User: The target is the HTH-type transcriptional activator HxlR from Hyphomicrobiales.

Target sequence: MQKIDLRKAPDAGTWQNEAGFWAKVEEAGANPECDIRRLLRVVLNRWAPLILLNLAQEPRRFGDLRRRIPTLSQKVMTQNLRALEDAGLVSRSVVDTSPPQVTYALEPESGPLIEHLMQIAAWANDYTADA

Starting binder: SKSRKRKIIALIIALMRLGYNVLPKDQRLEVLRFGTKVFPAAMKDLEKGEEKMEEFLEFVKKLVKDNPEALKKVEEIREEFLQ

Predicted complex (target, then binder):
């Protein structure tokens, strides 16, 4: 019950001083409901990176996402899209077409996350190619 | 080679980051979209990746044409790409 001391000590406006960073890691490890842990669960699960990268290329309808990730069930895709929308990373809109279509797109704030996912994908590609 | 592929990928990401930092929200998505489409080509085929990287450089340069500081950064990225 003494996590308060770790949260107070490193403040200096330094988001990455060693003590402050490791205090945040410790909090995430100890508390599955902290904001960081909850966000990481939303964006770093098995499916969210694939959904996000497909939406980074262009806005897509639900059916198009289903065709691009055929191993992902409709229920799990809906759950992931809802969670990403609730996190402010994806938007859902009704496109004024005939008939009307529901389209998903990235929020601009997702840009930095996409950069990181692309770096991870590049690393993974190199790692598996060498194997 | 793998070194050249990694360099092209890093430059794609640098251009995406530049666009995010200096462009309004609607143009950020255009840069993100373009970079994300170039990325698979760079991972798969060096010659195709280089071709798409040139297209991406010109696209970003056009979007930031009225921002001298951003134009300078695009030219720095282009110079690194040509090495």
């Amino acid at each position: 019950m003494q996590k308060i001391d770790l949260r107070k000590a490193p403040d200096a406006g330094t988001w990455q001083n060693e003590a402050g960073f490791w205090a945040k890691v410790e909090e995430a490890g100890a508390n599955p409901e902290c904001d960081i842990r909850r966000l990481l669960r939303v964006v770093l699960n098995r499916w969210a990176p694939l959904i996000l990268l497909n939406l980074a290329q262009e806005p897509r309808r639900f059916g198009d996402l289903r065709r691009r990730i055929p191993t992902l069930s409709q229920k799990v895709m809906t759950q992931n899209l809802r969670a990403l929308e609730d996190a402010g990373l994806v938007s859902r809109s009704v496109v004024d077409t005939s008939p009307p279509q529901v389209t998903y797109a990235l929020e601009p704030e997702s840009g930095p996350l996409i950069e990181h996912l692309m770096q991870i994908a590049a690393w993974a590609n190199d790692y598996t190619a060498d194997a | 080679s793998k070194s050249r592929k990694r360099k092209i990928i890093a430059l794609i990401i640098a251009l995406m980051r530049l666009g995010y930092n200096v462009l309004p929200k609607d143009q950020r998505l255009e840069v993100l979209r373009f970079g994300t489409k170039v990325f698979p080509a760079a991972m798969k085929d060096l010659e195709k990746g280089e071709e798409k990287m040139e297209e991406f450089l010109e696209f970003v340069k056009k979007l930031v044409k009225d921002n001298p500081e951003a134009l300078k950064k695009v030219e720095e990225i282009r110079e690194e790409f040509l090495q």

Model: All structures and outcomes here are computed predictions, and none of these binders has been made or tested.

User: The first design mutates the binder's second helix with F39L and M43G. The starting binder has no reliable placement on the target, so neither old residue has known contacts. What happens?

Model: It ranks worse, and the starting binder stays. The model cannot place this design with confidence either, so no contacts explain the result.

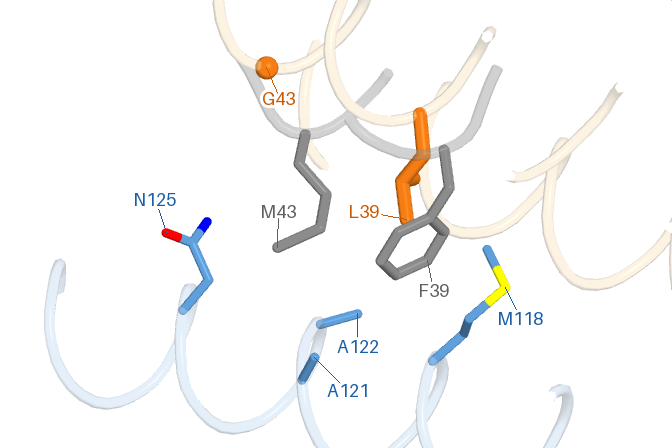
F39L and M43G are shown near target M118, A121, A122 and N125, with old side chains gray, new ones orange and target residues blue. These views use one predicted model apiece and draw its polar contacts as dashes; only those that persist from model to model count as bonds in the text.

User: What about Y20R in helix 1 with R33H in helix 2, again with no known contacts?

Model: The modelled interface improves, making this the best design so far. The binder now has a defined position. Its R20 rests on target P112 and forms a salt bridge with E115, while its H33 hydrogen-bonds to the backbone of target A56 and lies against Q57 and E58. Either mutation could help anchor its helix.

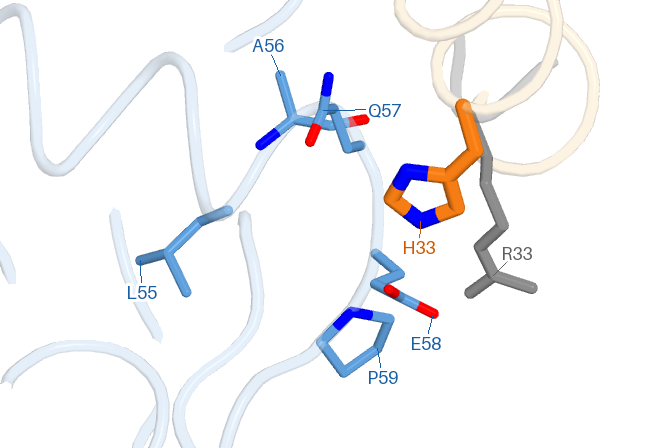
R33H is shown beside target L55, A56, Q57, E58 and P59, with the old binder laid onto the new pose.

User: Next come R6A and I13T in helix 1. Binder R6 leans on target D126, and I13 on target E115, M118 and Q119.

Model: The pair is predicted to destabilize the complex greatly and is dropped. The binder no longer has a reliable placement. Alanine lacks arginine's reach and charge, and threonine offers less nonpolar surface than isoleucine, so either loss may be responsible.

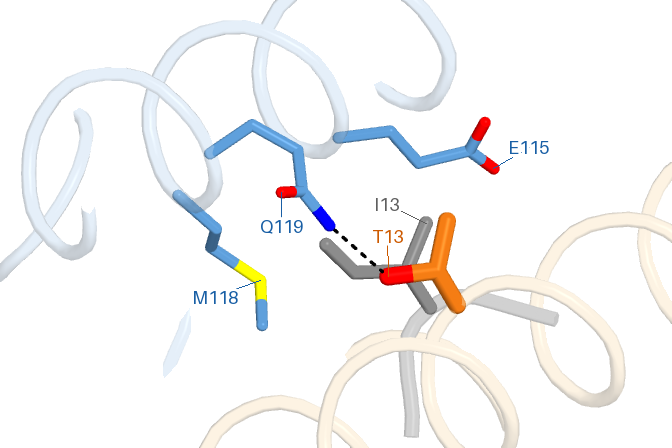
I13T is shown with target E115, M118 and Q119.

User: Binder I9, in the same helix, touches target A122. How does I9F fare?

Model: It ranks about the same, so I9 stays. The ring reaches target M118 and Q119 as well as A122, but binder I13 loses its packing with Q119, R17 with E115, and F39 with A121. The added bulk seems to trade some contacts for others.

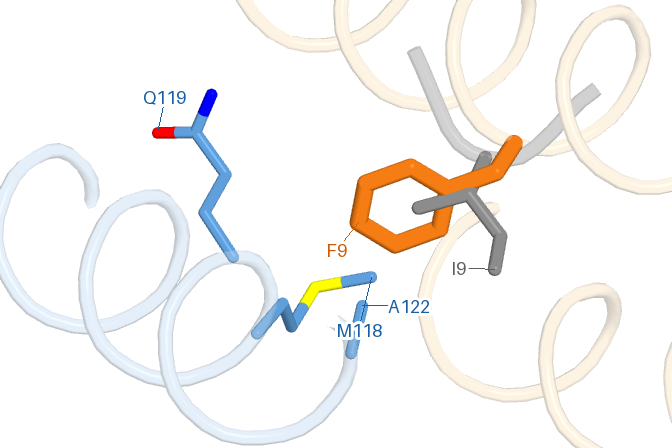
I9F is shown with target M118, Q119 and A122.

User: And P40E? This proline in binder helix 2 only grazes target Q57.

Model: The modelled interaction gets stronger, and this becomes the best design so far. E40 hydrogen-bonds to target Q57 and forms a salt bridge with target R68. Binder T36 gains contacts with target A56 and M118, though binder L32 and F39 lose some packing. The new polar contacts probably help, and removing a proline may also relax the helix.

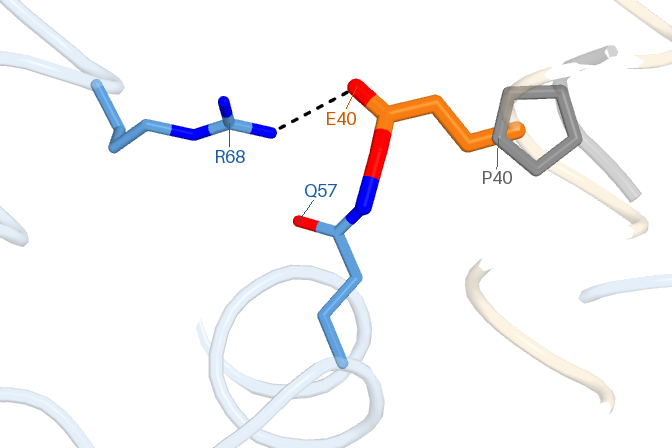
P40E is shown with target Q57 and R68.

User: Binder K37, in helix 2, lies against target Q57 and pairs with the charge of E58. What does K37R do?

Model: The ranking is essentially unchanged, and K37 is kept. Arginine hydrogen-bonds to the backbone of target Q57 but gives up the salt bridge, apparently an even exchange.

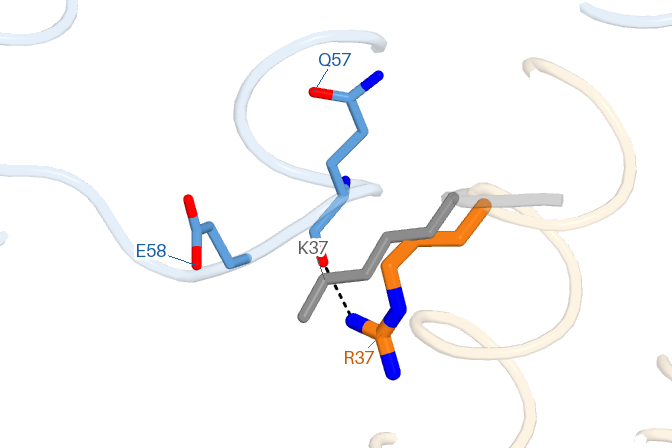
K37R is shown with target Q57 and E58.

User: Then there is T36G next door. Binder T36 hydrogen-bonds to the backbone of target A56 and sits against A56, Q57 and M118.

Model: This mutation is predicted to stabilize the complex and joins the best design so far. Glycine only brushes those residues, and binder L32 loses target I114 while K37 loses its salt bridge to E58. Binder E40 does gain packing on target Q57. Removing the side chain may let the helix settle more comfortably, but the contacts alone do not explain the gain.

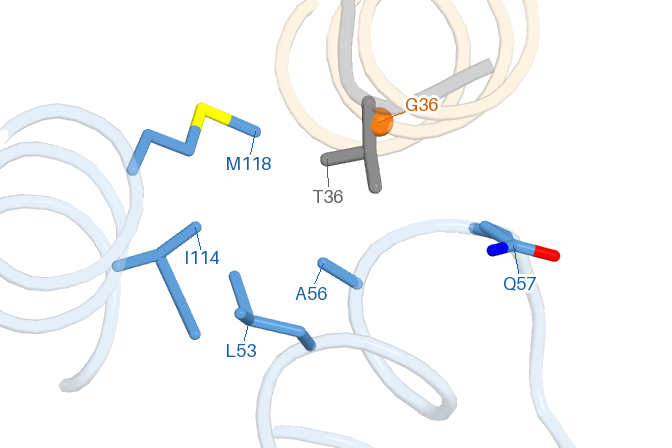
T36G is shown with target L53, A56, Q57, I114 and M118.

User: What of L32R with E40D, both in helix 2? Binder L32 nestles against target A56 and L106, and E40 contacts target Q57 and R68.

Model: The modelled interface deteriorates sharply, and neither is kept. R32 still touches target L106 and hydrogen-bonds to the backbone of E107, but leaves A56. D40 keeps the salt bridge and loses the hydrogen bond to Q57. Binder H33 also loses its bond to A56, and L29 comes away from target P108. A charge in leucine's nonpolar spot may dislodge the helix, though the shorter acid could contribute.

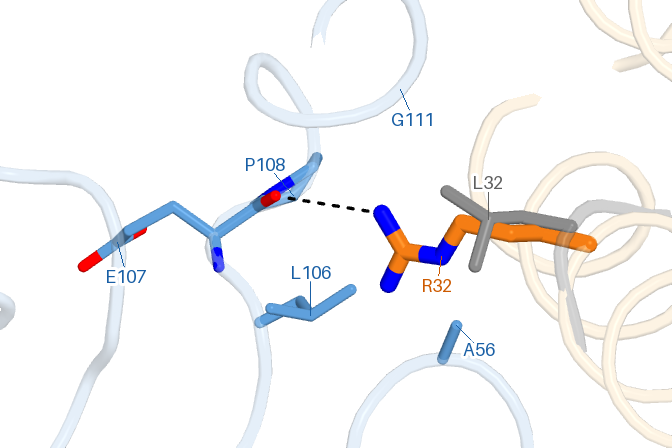
L32R is shown with target A56, L106, E107, P108 and G111.

User: The next design has R28Q in helix 2 and E47P in helix 3. Neither old residue touches the target consistently.

Model: It ranks better and takes over as the best design so far. The new residues make no lasting target contact either, so the interface offers no explanation. An effect on the binder's own shape is possible.

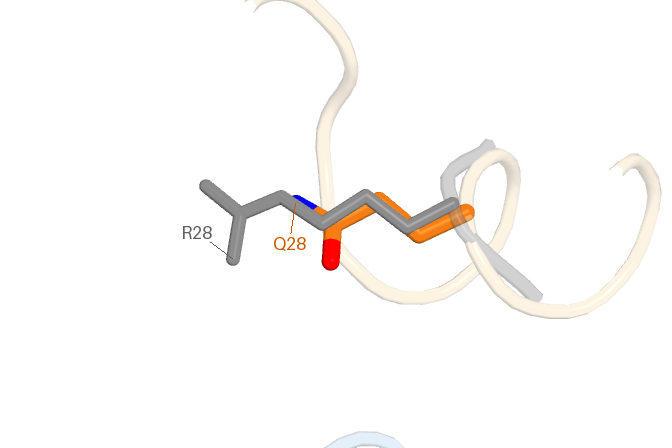
R28Q is shown with no target residue close enough to be drawn.

User: How about R6Y, I12Q and H33F together? Binder R6 forms a salt bridge with target D126, and I12 skims target M118. H33 bonds to the backbone of target A56 and lies along Q57, E58 and P59.

Model: The modelled interaction gets much weaker, so all are discarded. Y6 touches target A122 in place of D126, and Q12 still skims M118. F33 keeps histidine's packing, but its ring cannot donate the hydrogen bond. The lost polar contacts are plausible causes, although the mutations' effects cannot be separated.

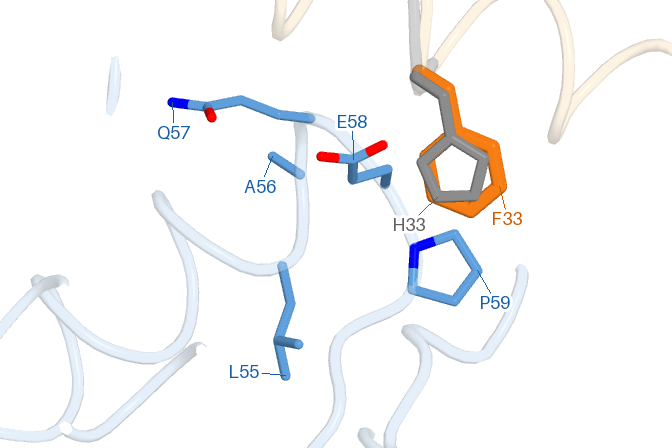
H33F is shown with target L55, A56, Q57, E58 and P59.

User: Now take K5R, E40N and E79K. Binder K5, in helix 1, hardly reaches target N125, and E79, in helix 4, has no regular target contact. E40 has its hydrogen bond to target Q57 and salt bridge to R68.

Model: Together they are predicted to stabilize the complex, and they carry forward into the best design so far. R5 and K79 remain as uninvolved as their predecessors, while N40 keeps only the packing on Q57. The salt bridge to R68 therefore looks dispensable. Each mutation may matter, and the binder's added positive charge might suit this acidic surface, but the contacts do not account for the improvement.

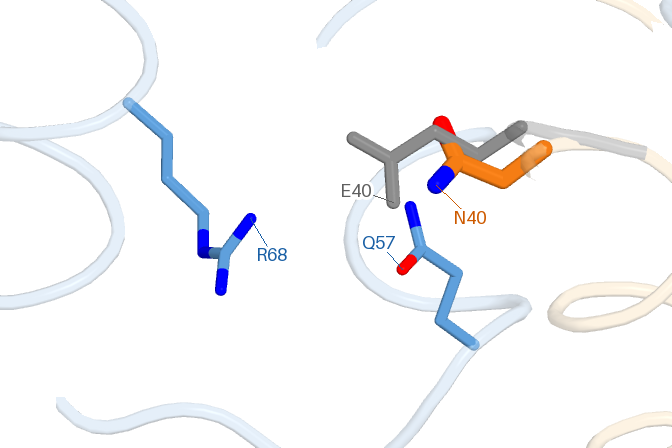
E40N is shown with target Q57 and R68.

User: What does R6I do alone? Binder R6 still has its salt bridge to target D126.

Model: That design ranks worse, so R6 stays. Isoleucine touches target A122 and D126, and binder F39 gains target L53, but the charge pair is gone. Extra packing apparently cannot replace it, which also fits the designs containing R6A and R6Y.

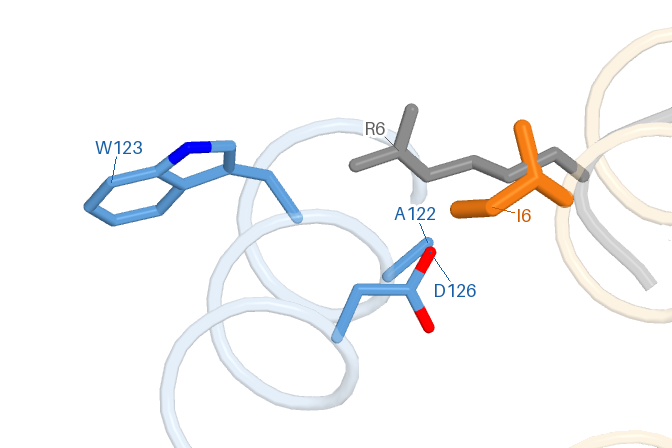
R6I is shown with target A122, W123 and D126.

User: Binder M16, in helix 1, rests on target M118. What is predicted for M16E?

Model: The modelled interface deteriorates badly, and methionine is retained. E16 still touches M118 but puts a negative charge close to target E115. Some packing appears elsewhere, while binder I13 loses M118 and L32 loses target A56. Repulsion is a likely cause, along with the cost of placing an acid against a nonpolar side chain.

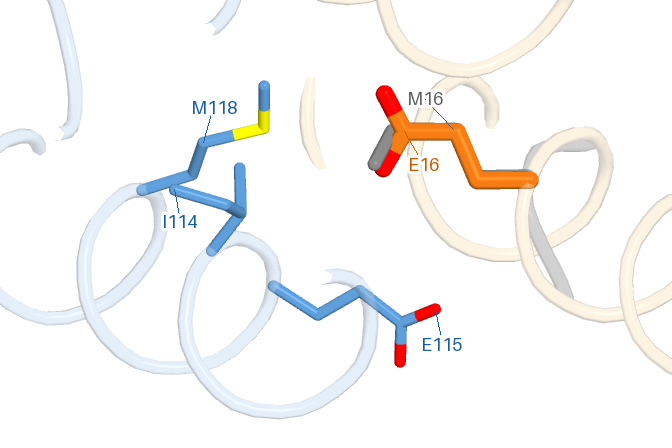
M16E is shown with target I114, E115 and M118.

User: And R20Y, which restores the starting residue? Binder R20 sits on target P112 and forms a salt bridge with E115.

Model: The modelled interaction gets weaker, and R20 remains. Tyrosine keeps the contact with P112 but has no charge to offer E115, and binder R17 also loses its packing there. This suggests that arginine's charge matters beyond simply covering the proline.

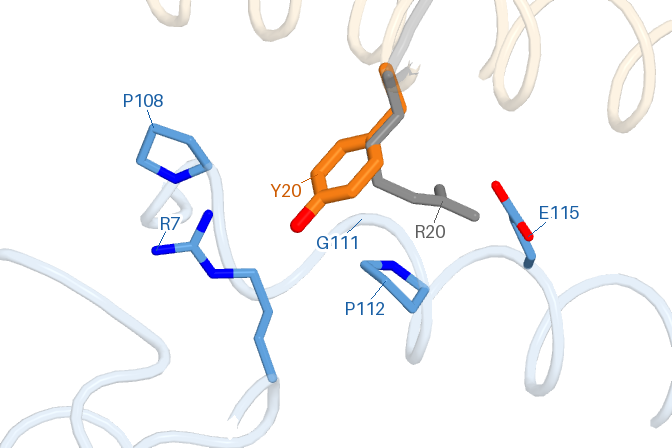
R20Y is shown with target R7, P108, G111, P112 and E115.

User: Suppose R20Y comes with H33R. Binder R20 contacts target P112 and E115, and H33 has its bond to the target A56 backbone and packing on Q57, E58 and P59.

Model: This ranks far worse than the best design so far and is set aside. Y20 again keeps only P112, and R33 keeps only P59. Binder L32 shifts from target A56 toward G111 and I114. The drop is larger than with R20Y alone, suggesting that histidine's compact ring and backbone bond make their own contribution.

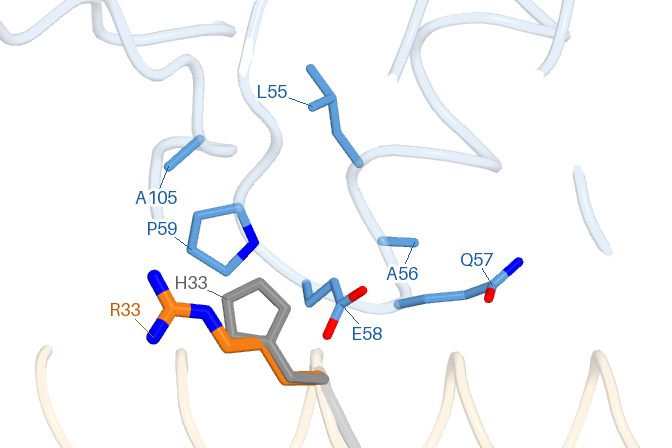
H33R is shown with target L55, A56, Q57, E58 and P59, along with A105.

User: What about R17N with H33K? Binder R17, in helix 1, lies against target E115 and forms a salt bridge with it. H33 has the same contacts with target A56 through P59.

Model: These mutations are predicted to destabilize the complex severely, and neither is adopted. N17 makes a backbone hydrogen bond to E115 in place of the salt bridge, while K33 only brushes A56, Q57 and P59. Binder L32 again slides off A56. Both losses may count, and flexible lysine seems a poor substitute for the ring.

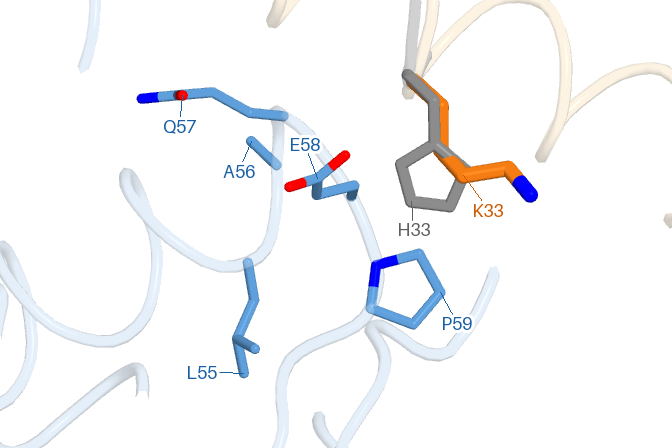
H33K is shown with target L55, A56, Q57, E58 and P59.

User: Which design is best overall, and what does this target want from a binder?

Model: The best is the design that added K5R, E40N and E79K, which also carries Y20R, R28Q, R33H, T36G and E47P. It ranks far better than the start, and its interface is predicted with confidence.

Final binder: SKSRRRKIIALIIALMRLGRNVLPKDQQLEVLHFGGKVFNAAMKDLPKGEEKMEEFLEFVKKLVKDNPEALKKVEEIRKEFLQ

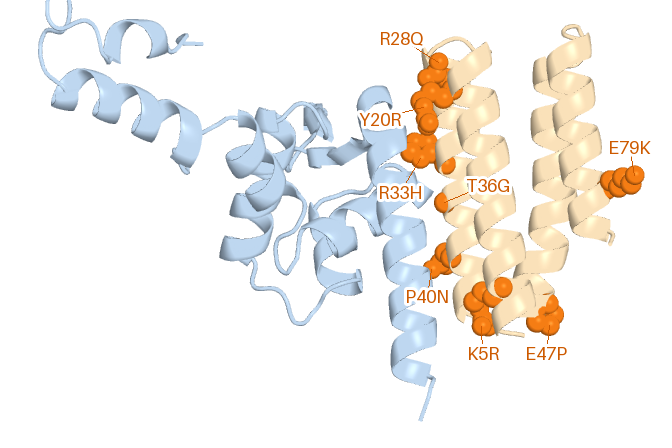
The whole final complex is shown with the target pale blue, the binder pale orange and side chains that differ from the start as orange spheres.

The predictions favor positive side chains facing the target's acids: binder R17 and R20 at E115, and R6 at D126. Binder K2 and K25 also pair with target D130 and E109, though neither was varied. Nonpolar side chains suit the neighboring surface, with binder I13, M16 and F39 around target M118, L32 on A56 and L106, L29 on P108, and M43 on A122 and N125.

At the target's A56 to P59 stretch, the predictions favor histidine at binder position 33, where it both packs and bonds to the backbone. Glycine is preferred to threonine at 36, and a polar residue at 40 suits target Q57 without needing a charge.

They disfavor an acid near target E115, neutral replacements for binder R6 or R20, and probably a charge at 32. Extra contacts alone, as with I9F, do not ensure a stronger predicted interaction.